# A minibinder for the pneumococcal protein SPG_1313

The target is UPF0342 protein SPG_1313 from Streptococcus pneumoniae serotype 19F.

Target sequence: MSNIYDSANELSRGLRGLPEYKAVKAAKDAIAADAEASKIFTEYLAFQEEIQKLAQTGQMPDASFQAKMEGFGKQIQGNSLLSEFFTKQQQLAIYLSDIEKIVFEPVSELLK

Starting binder sequence: SSESFEAVLAFAIPFLKLIASVYKPRGMAEEAKKFLRKLVERFVEENGGENEEKLRDAVDRLFD

The predicted pose of the binder on its target:
Amino acid sequence: MSNIYDSANELSRGLRGLPEYKAVKAAKDAIAADAEASKIFTEYLAFQEEIQKLAQTGQMPDASFQAKMEGFGKQIQGNSLLSEFFTKQQQLAIYLSDIEKIVFEPVSELLK
Amino acid sequence: SSESFEAVLAFAIPFLKLIASVYKPRGMAEEAKKFLRKLVERFVEENGGENEEKLRDAVDRLFD
């Protein structure tokens, strides 16, 4: 009889084997191999970090932040490697949401 | 075109969630909701209104 930590590790290994997971990994690897896509992706990650720093100071984003967000949207739409990554990530996220519901159902039952 | 918009939508939803997640714990839920509704309006203007309702509903659910 395995303990709960063994079950969690088995789930982690199973997640790595999902076609949805492999698709995101392949899309990320394709971005890493392309100079333009890599640059945009790195800038996007830095932009997300800026949001967290801004929130720590109690400030809301302004119009320049909205313009940056709109710019990233256009850059992603215009780059097939980035578009593929975000599309595949969303498909994985849907699957992970289903797994999360199953895993945390016992806790949800206690908090009703 | 619909595939292109789906990629933009797939990009936008995680961003809406990020904003909600960092501002709600700081007691700034109302400010964050207002910002996200304005952002959704701009997204719809740039990409057409086909999915406006989905994005607005996603914002509302983040603050329910």

All structures and outcomes here are computed predictions, untested by experiment.

## The nonpolar surface around target Ile51 and Met69

The first candidate changes binder Ala12 to Tyr, Ile19 to Met and Lys38 to Met. Ile19 rests on target Ile51, while Ala12 and Lys38 graze target Met69 and Gln66, respectively. In predicted binding, these substitutions make the binder superior to the starting design. Tyr12 now lies against target Met69 and Met19 reaches target Pro61 as well as Ile51, probably burying more nonpolar surface. This candidate becomes the incumbent, the design on which others are built until one surpasses it.

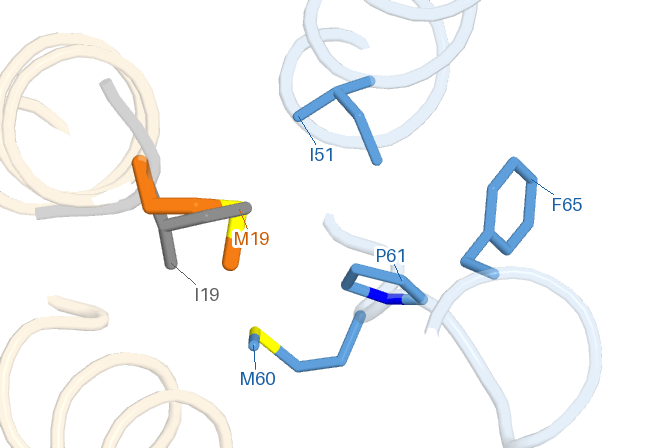
Ile19 to Met beside target Ile51, Met60, Pro61 and Phe65, with the old side chain gray, the new one orange and target residues blue. In every panel, a dashed line is a polar contact in that particular model; the text goes by what most predictions agree on, which may be fewer bonds.

Next come Leu18 to Ala, Ala32 to Ile, Phe35 to Tyr and Glu46 to Tyr. Leu18 contacts target Gln48 and Gln52, Ala32 grazes target Met60, Phe35 covers target Met60 and Pro61, and Glu46 faces the like-charged target Glu70. The predicted consequence is that binding holds, so the incumbent stays. Ile32 adds packing and Tyr35 hydrogen-bonds to the backbone of target Asp62 and Gln66, perhaps offsetting the contacts lost with Leu18.

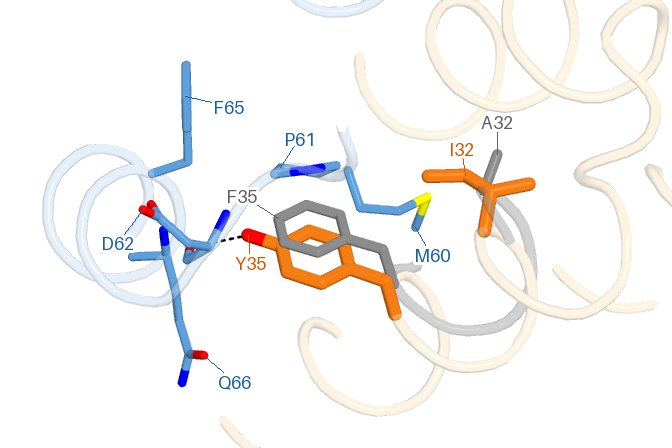
Phe35 to Tyr and Ala32 to Ile beside target Met60, Pro61, Asp62 and Gln66.

Tyr12 to Leu, Arg26 to Met and Leu39 to Met follow. Tyr12 and Leu39 share target Met69, Leu39 also meets target Gln66, and Arg26 lies along target Ala55 and Gln56, hydrogen-bonding to the former's backbone. This variant is predicted to bind worse. Its placement is uncertain, leaving no contacts to explain the decline.

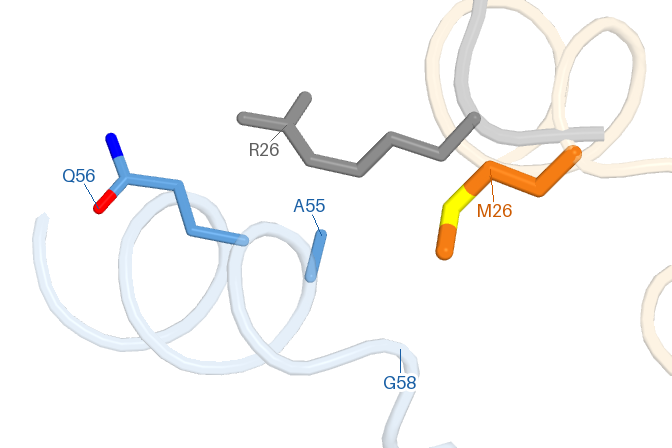
Arg26 to Met beside target Ala55, Gln56 and Gly58.

Another candidate combines Ala7 to Thr, Phe11 to Thr, Arg26 to Leu and Arg42 to Asn. Phe11 nestles among target Tyr44, Met69, Phe72, Gly73, Ile76 and Phe86. Ala7 touches target Ser83, Arg26 meets target Ala55, and Arg42 forms a salt bridge with target Glu70. The substitutions are expected to make the binder far inferior to the incumbent. No reliable pose emerges. Small, polar threonine would plausibly fill Phe11's hydrophobic pocket poorly, though its effect is not isolated.

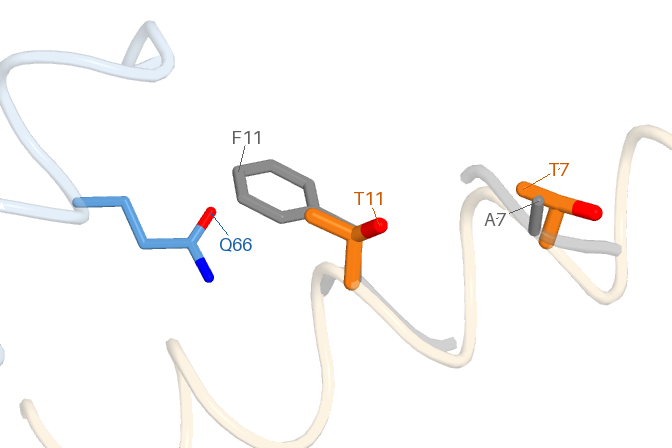
Phe11 to Thr and Ala7 to Thr with target Gln66, the old binder laid onto the new pose.

Met19 to Tyr and Arg42 to Lys alter the residue on target Ile51 and Pro61 and the partner of target Glu70. The computed consequence is that binding worsens greatly, with no dependable pose. Lysine keeps the charge, so suspicion falls on the rigid tyrosine ring, although arginine's geometry may also matter.

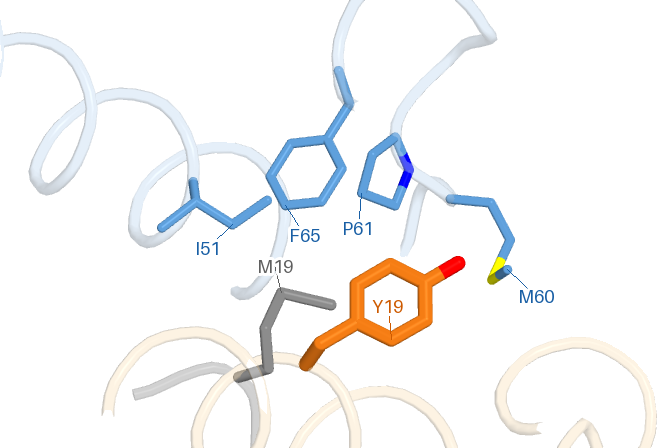
Met19 to Tyr beside target Ile51, Met60, Pro61 and Phe65.

Phe11 to Met, Tyr12 to Met and Leu39 to Thr all replace neighbors of target Met69. This variant is predicted to bind about as well as the incumbent. Met11 retains most of the pocket contacts, its backbone hydrogen-bonds to target Tyr44, and Thr39 hydrogen-bonds to target Gln66. A large, flexible hydrophobic side chain can apparently stand in for the phenylalanine ring.

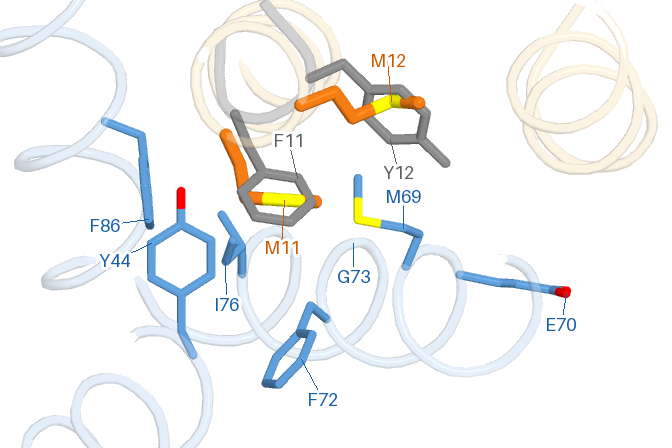
Phe11 to Met and Tyr12 to Met among target Tyr44, Met69, Phe72, Ile76 and Phe86.

## The target helix and loop around Ala55

Ala7 to His is paired with Tyr23 to Gln. Ala7 adjoins target Ser83, while Tyr23 spans target Ala55, Gln59, Met60 and Pro61 and hydrogen-bonds to the Gln59 backbone. In modelled binding, the pair makes the binder far inferior to the incumbent. The complex cannot be placed with confidence, possibly because the loop loses its aromatic partner or histidine crowds target Ser83.

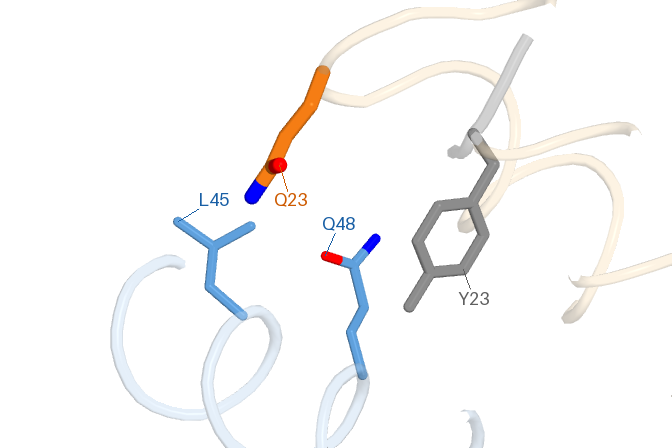
Tyr23 to Gln with target Leu45 and Gln48, the old binder laid onto the new pose.

Phe15 to Gly comes with Met19 to Ile and Arg26 to Asn. Phe15 covers target Phe47, Ile51 and Met69, Met19 reaches target Pro61, and Arg26 meets target Ala55 and Gln56. The predicted effect is that binding worsens. Gly15 only brushes target Met69, Ile19 trades target Pro61 for Met69, and Asn26 lacks arginine's hydrogen bond. Glycine may both leave a gap and loosen the helix.

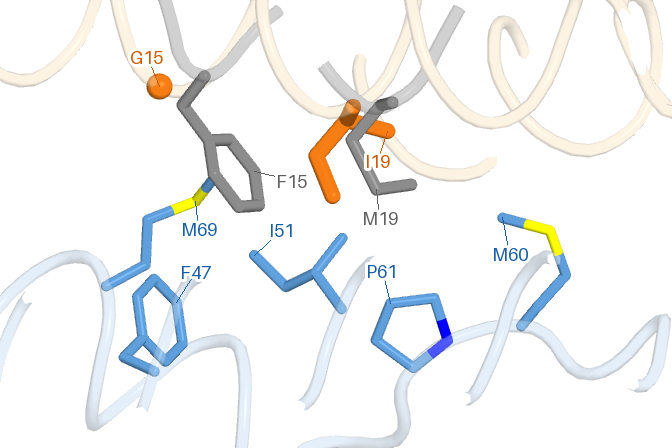
Met19 to Ile and Phe15 to Gly beside target Phe47, Ile51, Pro61 and Met69.

Leu18 to Lys, Tyr23 to Ser and Leu39 to His replace, in order, the partners of target Gln48 and Gln52, the target loop, and target Gln66 and Met69. This variant is expected to bind far worse, and it finds no convincing pose. Turning several packing residues polar at once probably sacrifices too much hydrophobic burial.

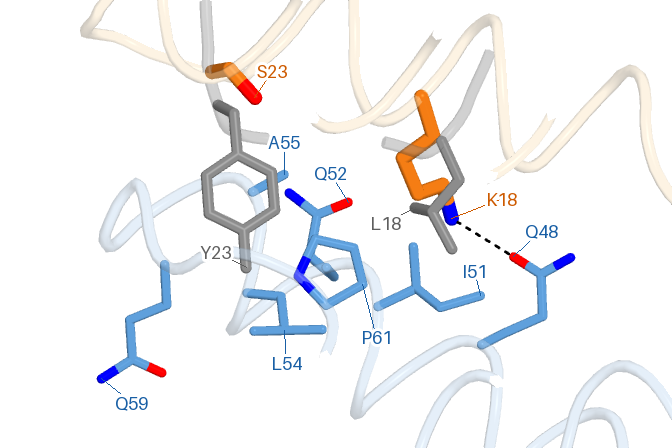
Tyr23 to Ser and Leu18 to Lys beside target Gln48, Gln52, Ala55, Gln59 and Pro61.

Ser4 to Pro, Leu18 to Asn and Arg26 to Lys change the neighbors of target Gln77, of Gln48 and Gln52, and of Ala55 and Gln56. They leave predicted binding on par with the incumbent's. Pro4 stays against target Gln77, Asn18 hydrogen-bonds to target Gln52, and Lys26 makes only glancing contact. The glutamine-lined edge seems to accept a hydrogen bond in place of packing.

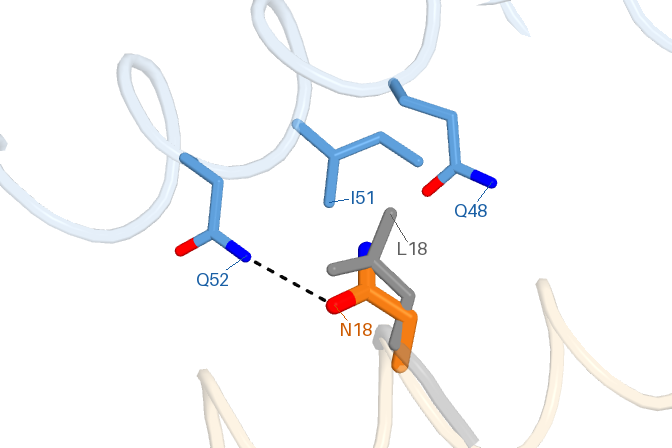
Leu18 to Asn beside target Gln48, Ile51 and Gln52.

Tyr12 to Asn and Arg26 to Val replace the ring on target Met69 and the hydrogen-bond donor to target Ala55. The modelled consequence is that binding holds. Val26 still meets target Ala55, but the pose shifts, bringing binder Phe5 onto target Ile76, Gln77 and Leu82, which may compensate for contacts lost nearby.

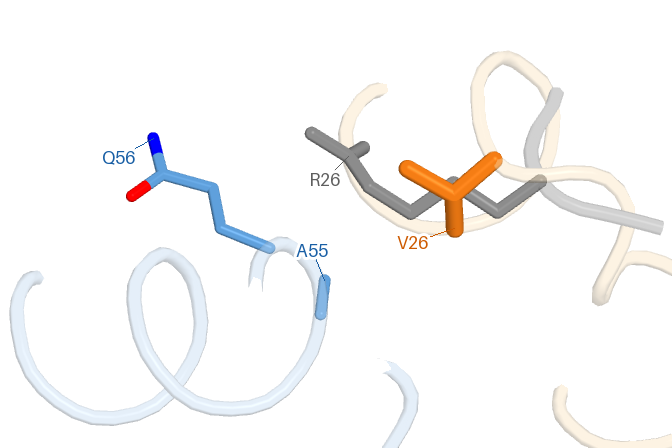
Arg26 to Val beside target Ala55 and Gln56.

Phe5 to Leu and Arg26 to Ser change a residue that only skims target Gln77 in the incumbent and, again, the partner of target Ala55. This variant is predicted to bind about the same. Neither new residue keeps a lasting contact, while binder Tyr23 gains a hydrogen bond to the target Ala55 backbone. Arginine appears dispensable here.

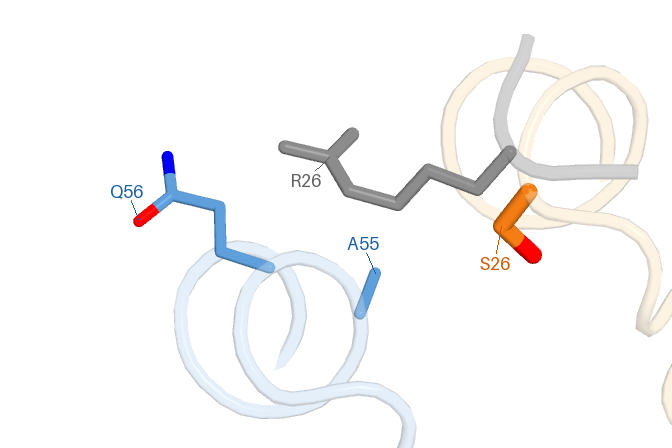
Arg26 to Ser beside target Ala55 and Gln56.

Pro14 to Ala and Val22 to Ala both fall within the binder's first helix, where Pro14 has no lasting target contact and Val22 leans on target Ala55. In predicted binding, they make the binder far superior to the incumbent, which it replaces. Ala14 and Ala22 merely graze target Gln89 and Ala55, so contacts do not explain the gain. Proline disrupts helical hydrogen bonding and valine suits helices less than alanine, so a steadier helix is a reasonable inference.

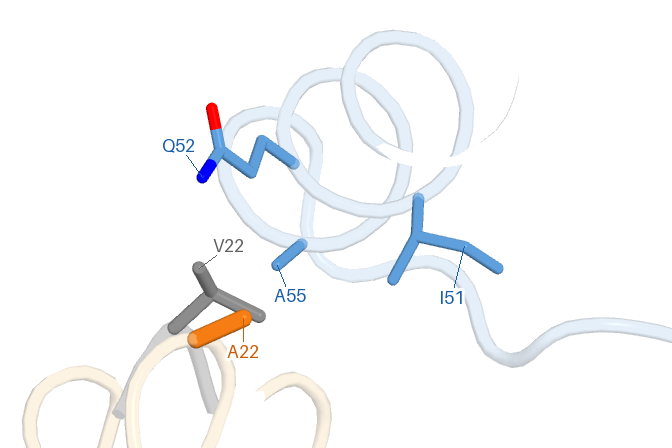
Val22 to Ala beside target Ile51, Gln52 and Ala55.

## Along the binder's helices and their flanks

Glu3 to Pro and Glu30 to Asp affect a residue that brushes target Thr87 and another with no regular partner. The computed effect is that binding holds. Both replacements remain just as peripheral, which probably explains the indifference.

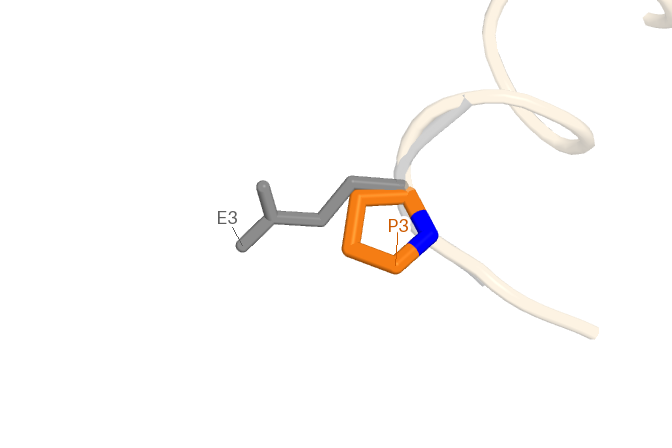
Glu3 to Pro, with no target residue near enough to draw.

The next candidate carries Ser4 to Ala, Phe15 to Val, Arg26 to Gln and Asn47 to Tyr. Ser4 meets target Gln77, Phe15 covers target Phe47, Ile51 and Met69, Arg26 lies along target Ala55 and Gln56, and Asn47 has no steady partner. This variant is predicted to bind far better and becomes the incumbent. Val15 keeps only target Met69, Tyr47 skims target Gly73 and Gln77, and binder Met19 and Phe35 now reach target Phe65. The smaller valine may let the helices settle differently, but no single substitution can be credited.

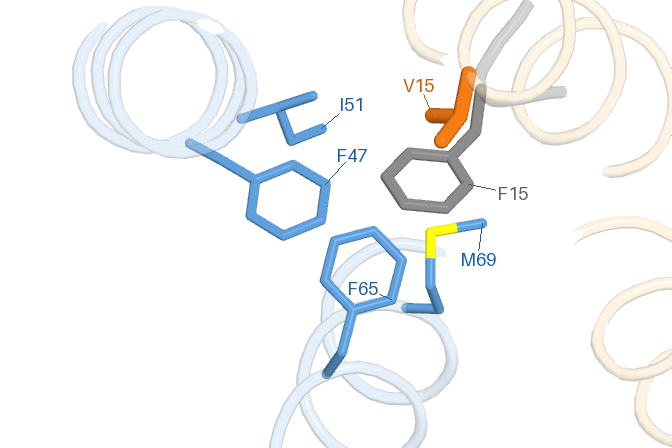
Phe15 to Val beside target Phe47, Ile51, Phe65 and Met69.

Leu18 to Asn, Gln26 to Lys and Glu46 to Lys follow. Leu18 rests on target Gln48, Ile51 and Gln52, Gln26 touches target Ala55, and Glu46 still faces target Glu70. In expected binding, the candidate is on par with the incumbent. Asn18 hydrogen-bonds to both target glutamines, Lys26 bonds to the target Gln56 backbone, and Lys46 lies against target Glu70. Competition from water may cancel these polar gains.

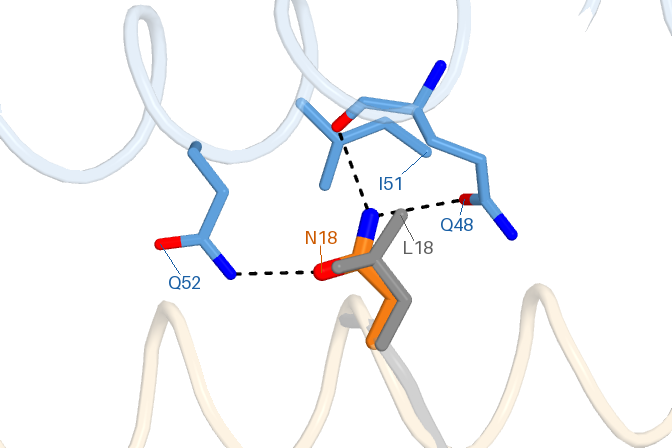
Leu18 to Asn beside target Gln48, Ile51 and Gln52.

Ala7 to Val, Ala14 to Tyr, Tyr23 to Trp and Met28 to Tyr all add bulk. Ala7 adjoins target Ser83, Ala14 grazes target Tyr44 and Gln89, and Tyr23 and Met28 hold the target loop around Met60. The predicted consequence is that binding worsens greatly. Tyr14 and Trp23 gain contacts, yet binder Val8, Ala10 and Phe11 lose target Gly73, Phe86 and Met69, respectively. The added bulk may unseat the first helix.

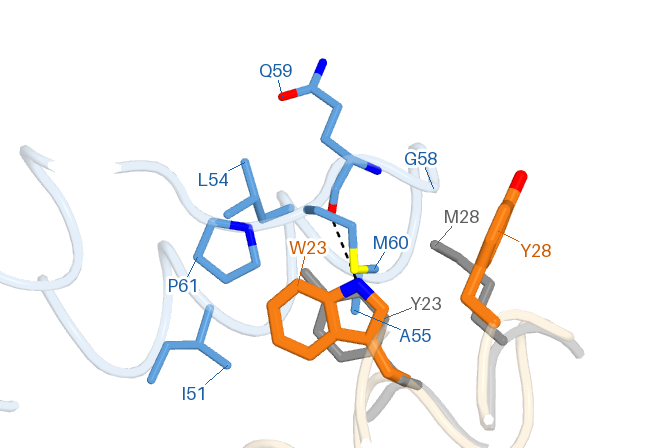
Tyr23 to Trp and Met28 to Tyr beside target Leu54, Ala55, Gly58, Gln59 and Met60.

Phe5 to Asp and Leu9 to Phe change residues with no persistent target contact. This variant is computed to bind about the same. Asp5 hydrogen-bonds to target Gln77 and Phe9 brushes target Gln90, contacts probably too peripheral to matter.

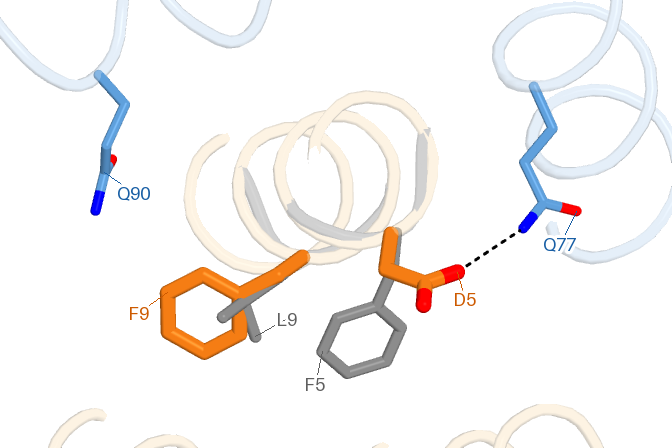
Phe5 to Asp and Leu9 to Phe beside target Gln77 and Gln90.

Val8 to Ala is paired with Leu18 to Asn. Val8 sits on target Gly73 and Gln77, and Leu18 on target Gln48, Ile51 and Gln52. In predicted binding, the pair makes the binder inferior to the incumbent. Asn18 again hydrogen-bonds to target Gln48 and Gln52, while Ala8 falls short of target Gly73. Since earlier candidates tolerate Asn18, shortening Val8 is the likelier cause.

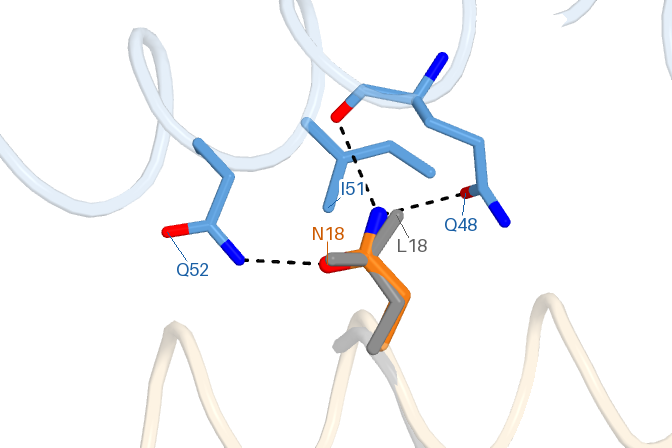
Leu18 to Asn beside target Gln48, Ile51 and Gln52.

## The whole interface

The best design carries Ser4 to Ala, Ala12 to Tyr, Pro14 to Ala, Phe15 to Val, Ile19 to Met, Val22 to Ala, Arg26 to Gln, Lys38 to Met and Asn47 to Tyr. It is predicted to bind far better than the start, through a confidently modelled interface.

Final binder sequence: SSEAFEAVLAFYIAVLKLMASAYKPQGMAEEAKKFLRMLVERFVEEYGGENEEKLRDAVDRLFD

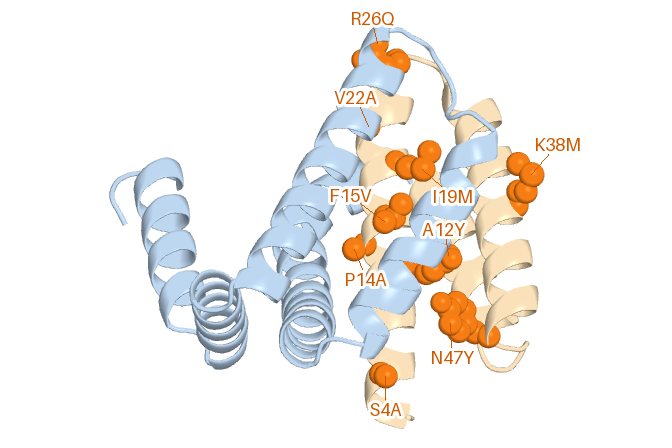
The final complex, with the target pale blue, the binder pale orange and side chains that differ from the start as orange spheres.

The predictions favor a regular helix with a closely fitted nonpolar face, though grouped substitutions make each positional preference an inference. Binder position 11 suits a large hydrophobic residue, Phe or Met, in the pocket lined by target Tyr44, Phe72, Ile76 and Phe86. Valine suits position 8 over target Gly73 and position 15 against target Met69, while a flexible Met19 spans target Ile51, Pro61 and Phe65. Binder Tyr23 offers the target loop both a ring and a hydrogen bond, supported by Met28 and Phe35. Binder positions 18, 26 and 46 accept varied side chains, and extra polar contacts there bring no evident predicted gain.

The predictions argue against proline or glycine in the middle of the first helix, small polar residues at binder positions 11 and 23, and wholesale enlargement of the contact face. Every candidate that enlarges Ala7, replaces Tyr23 or Arg42, or puts tyrosine at position 19 is modelled to bind far worse, so those binder residues are best left as they are.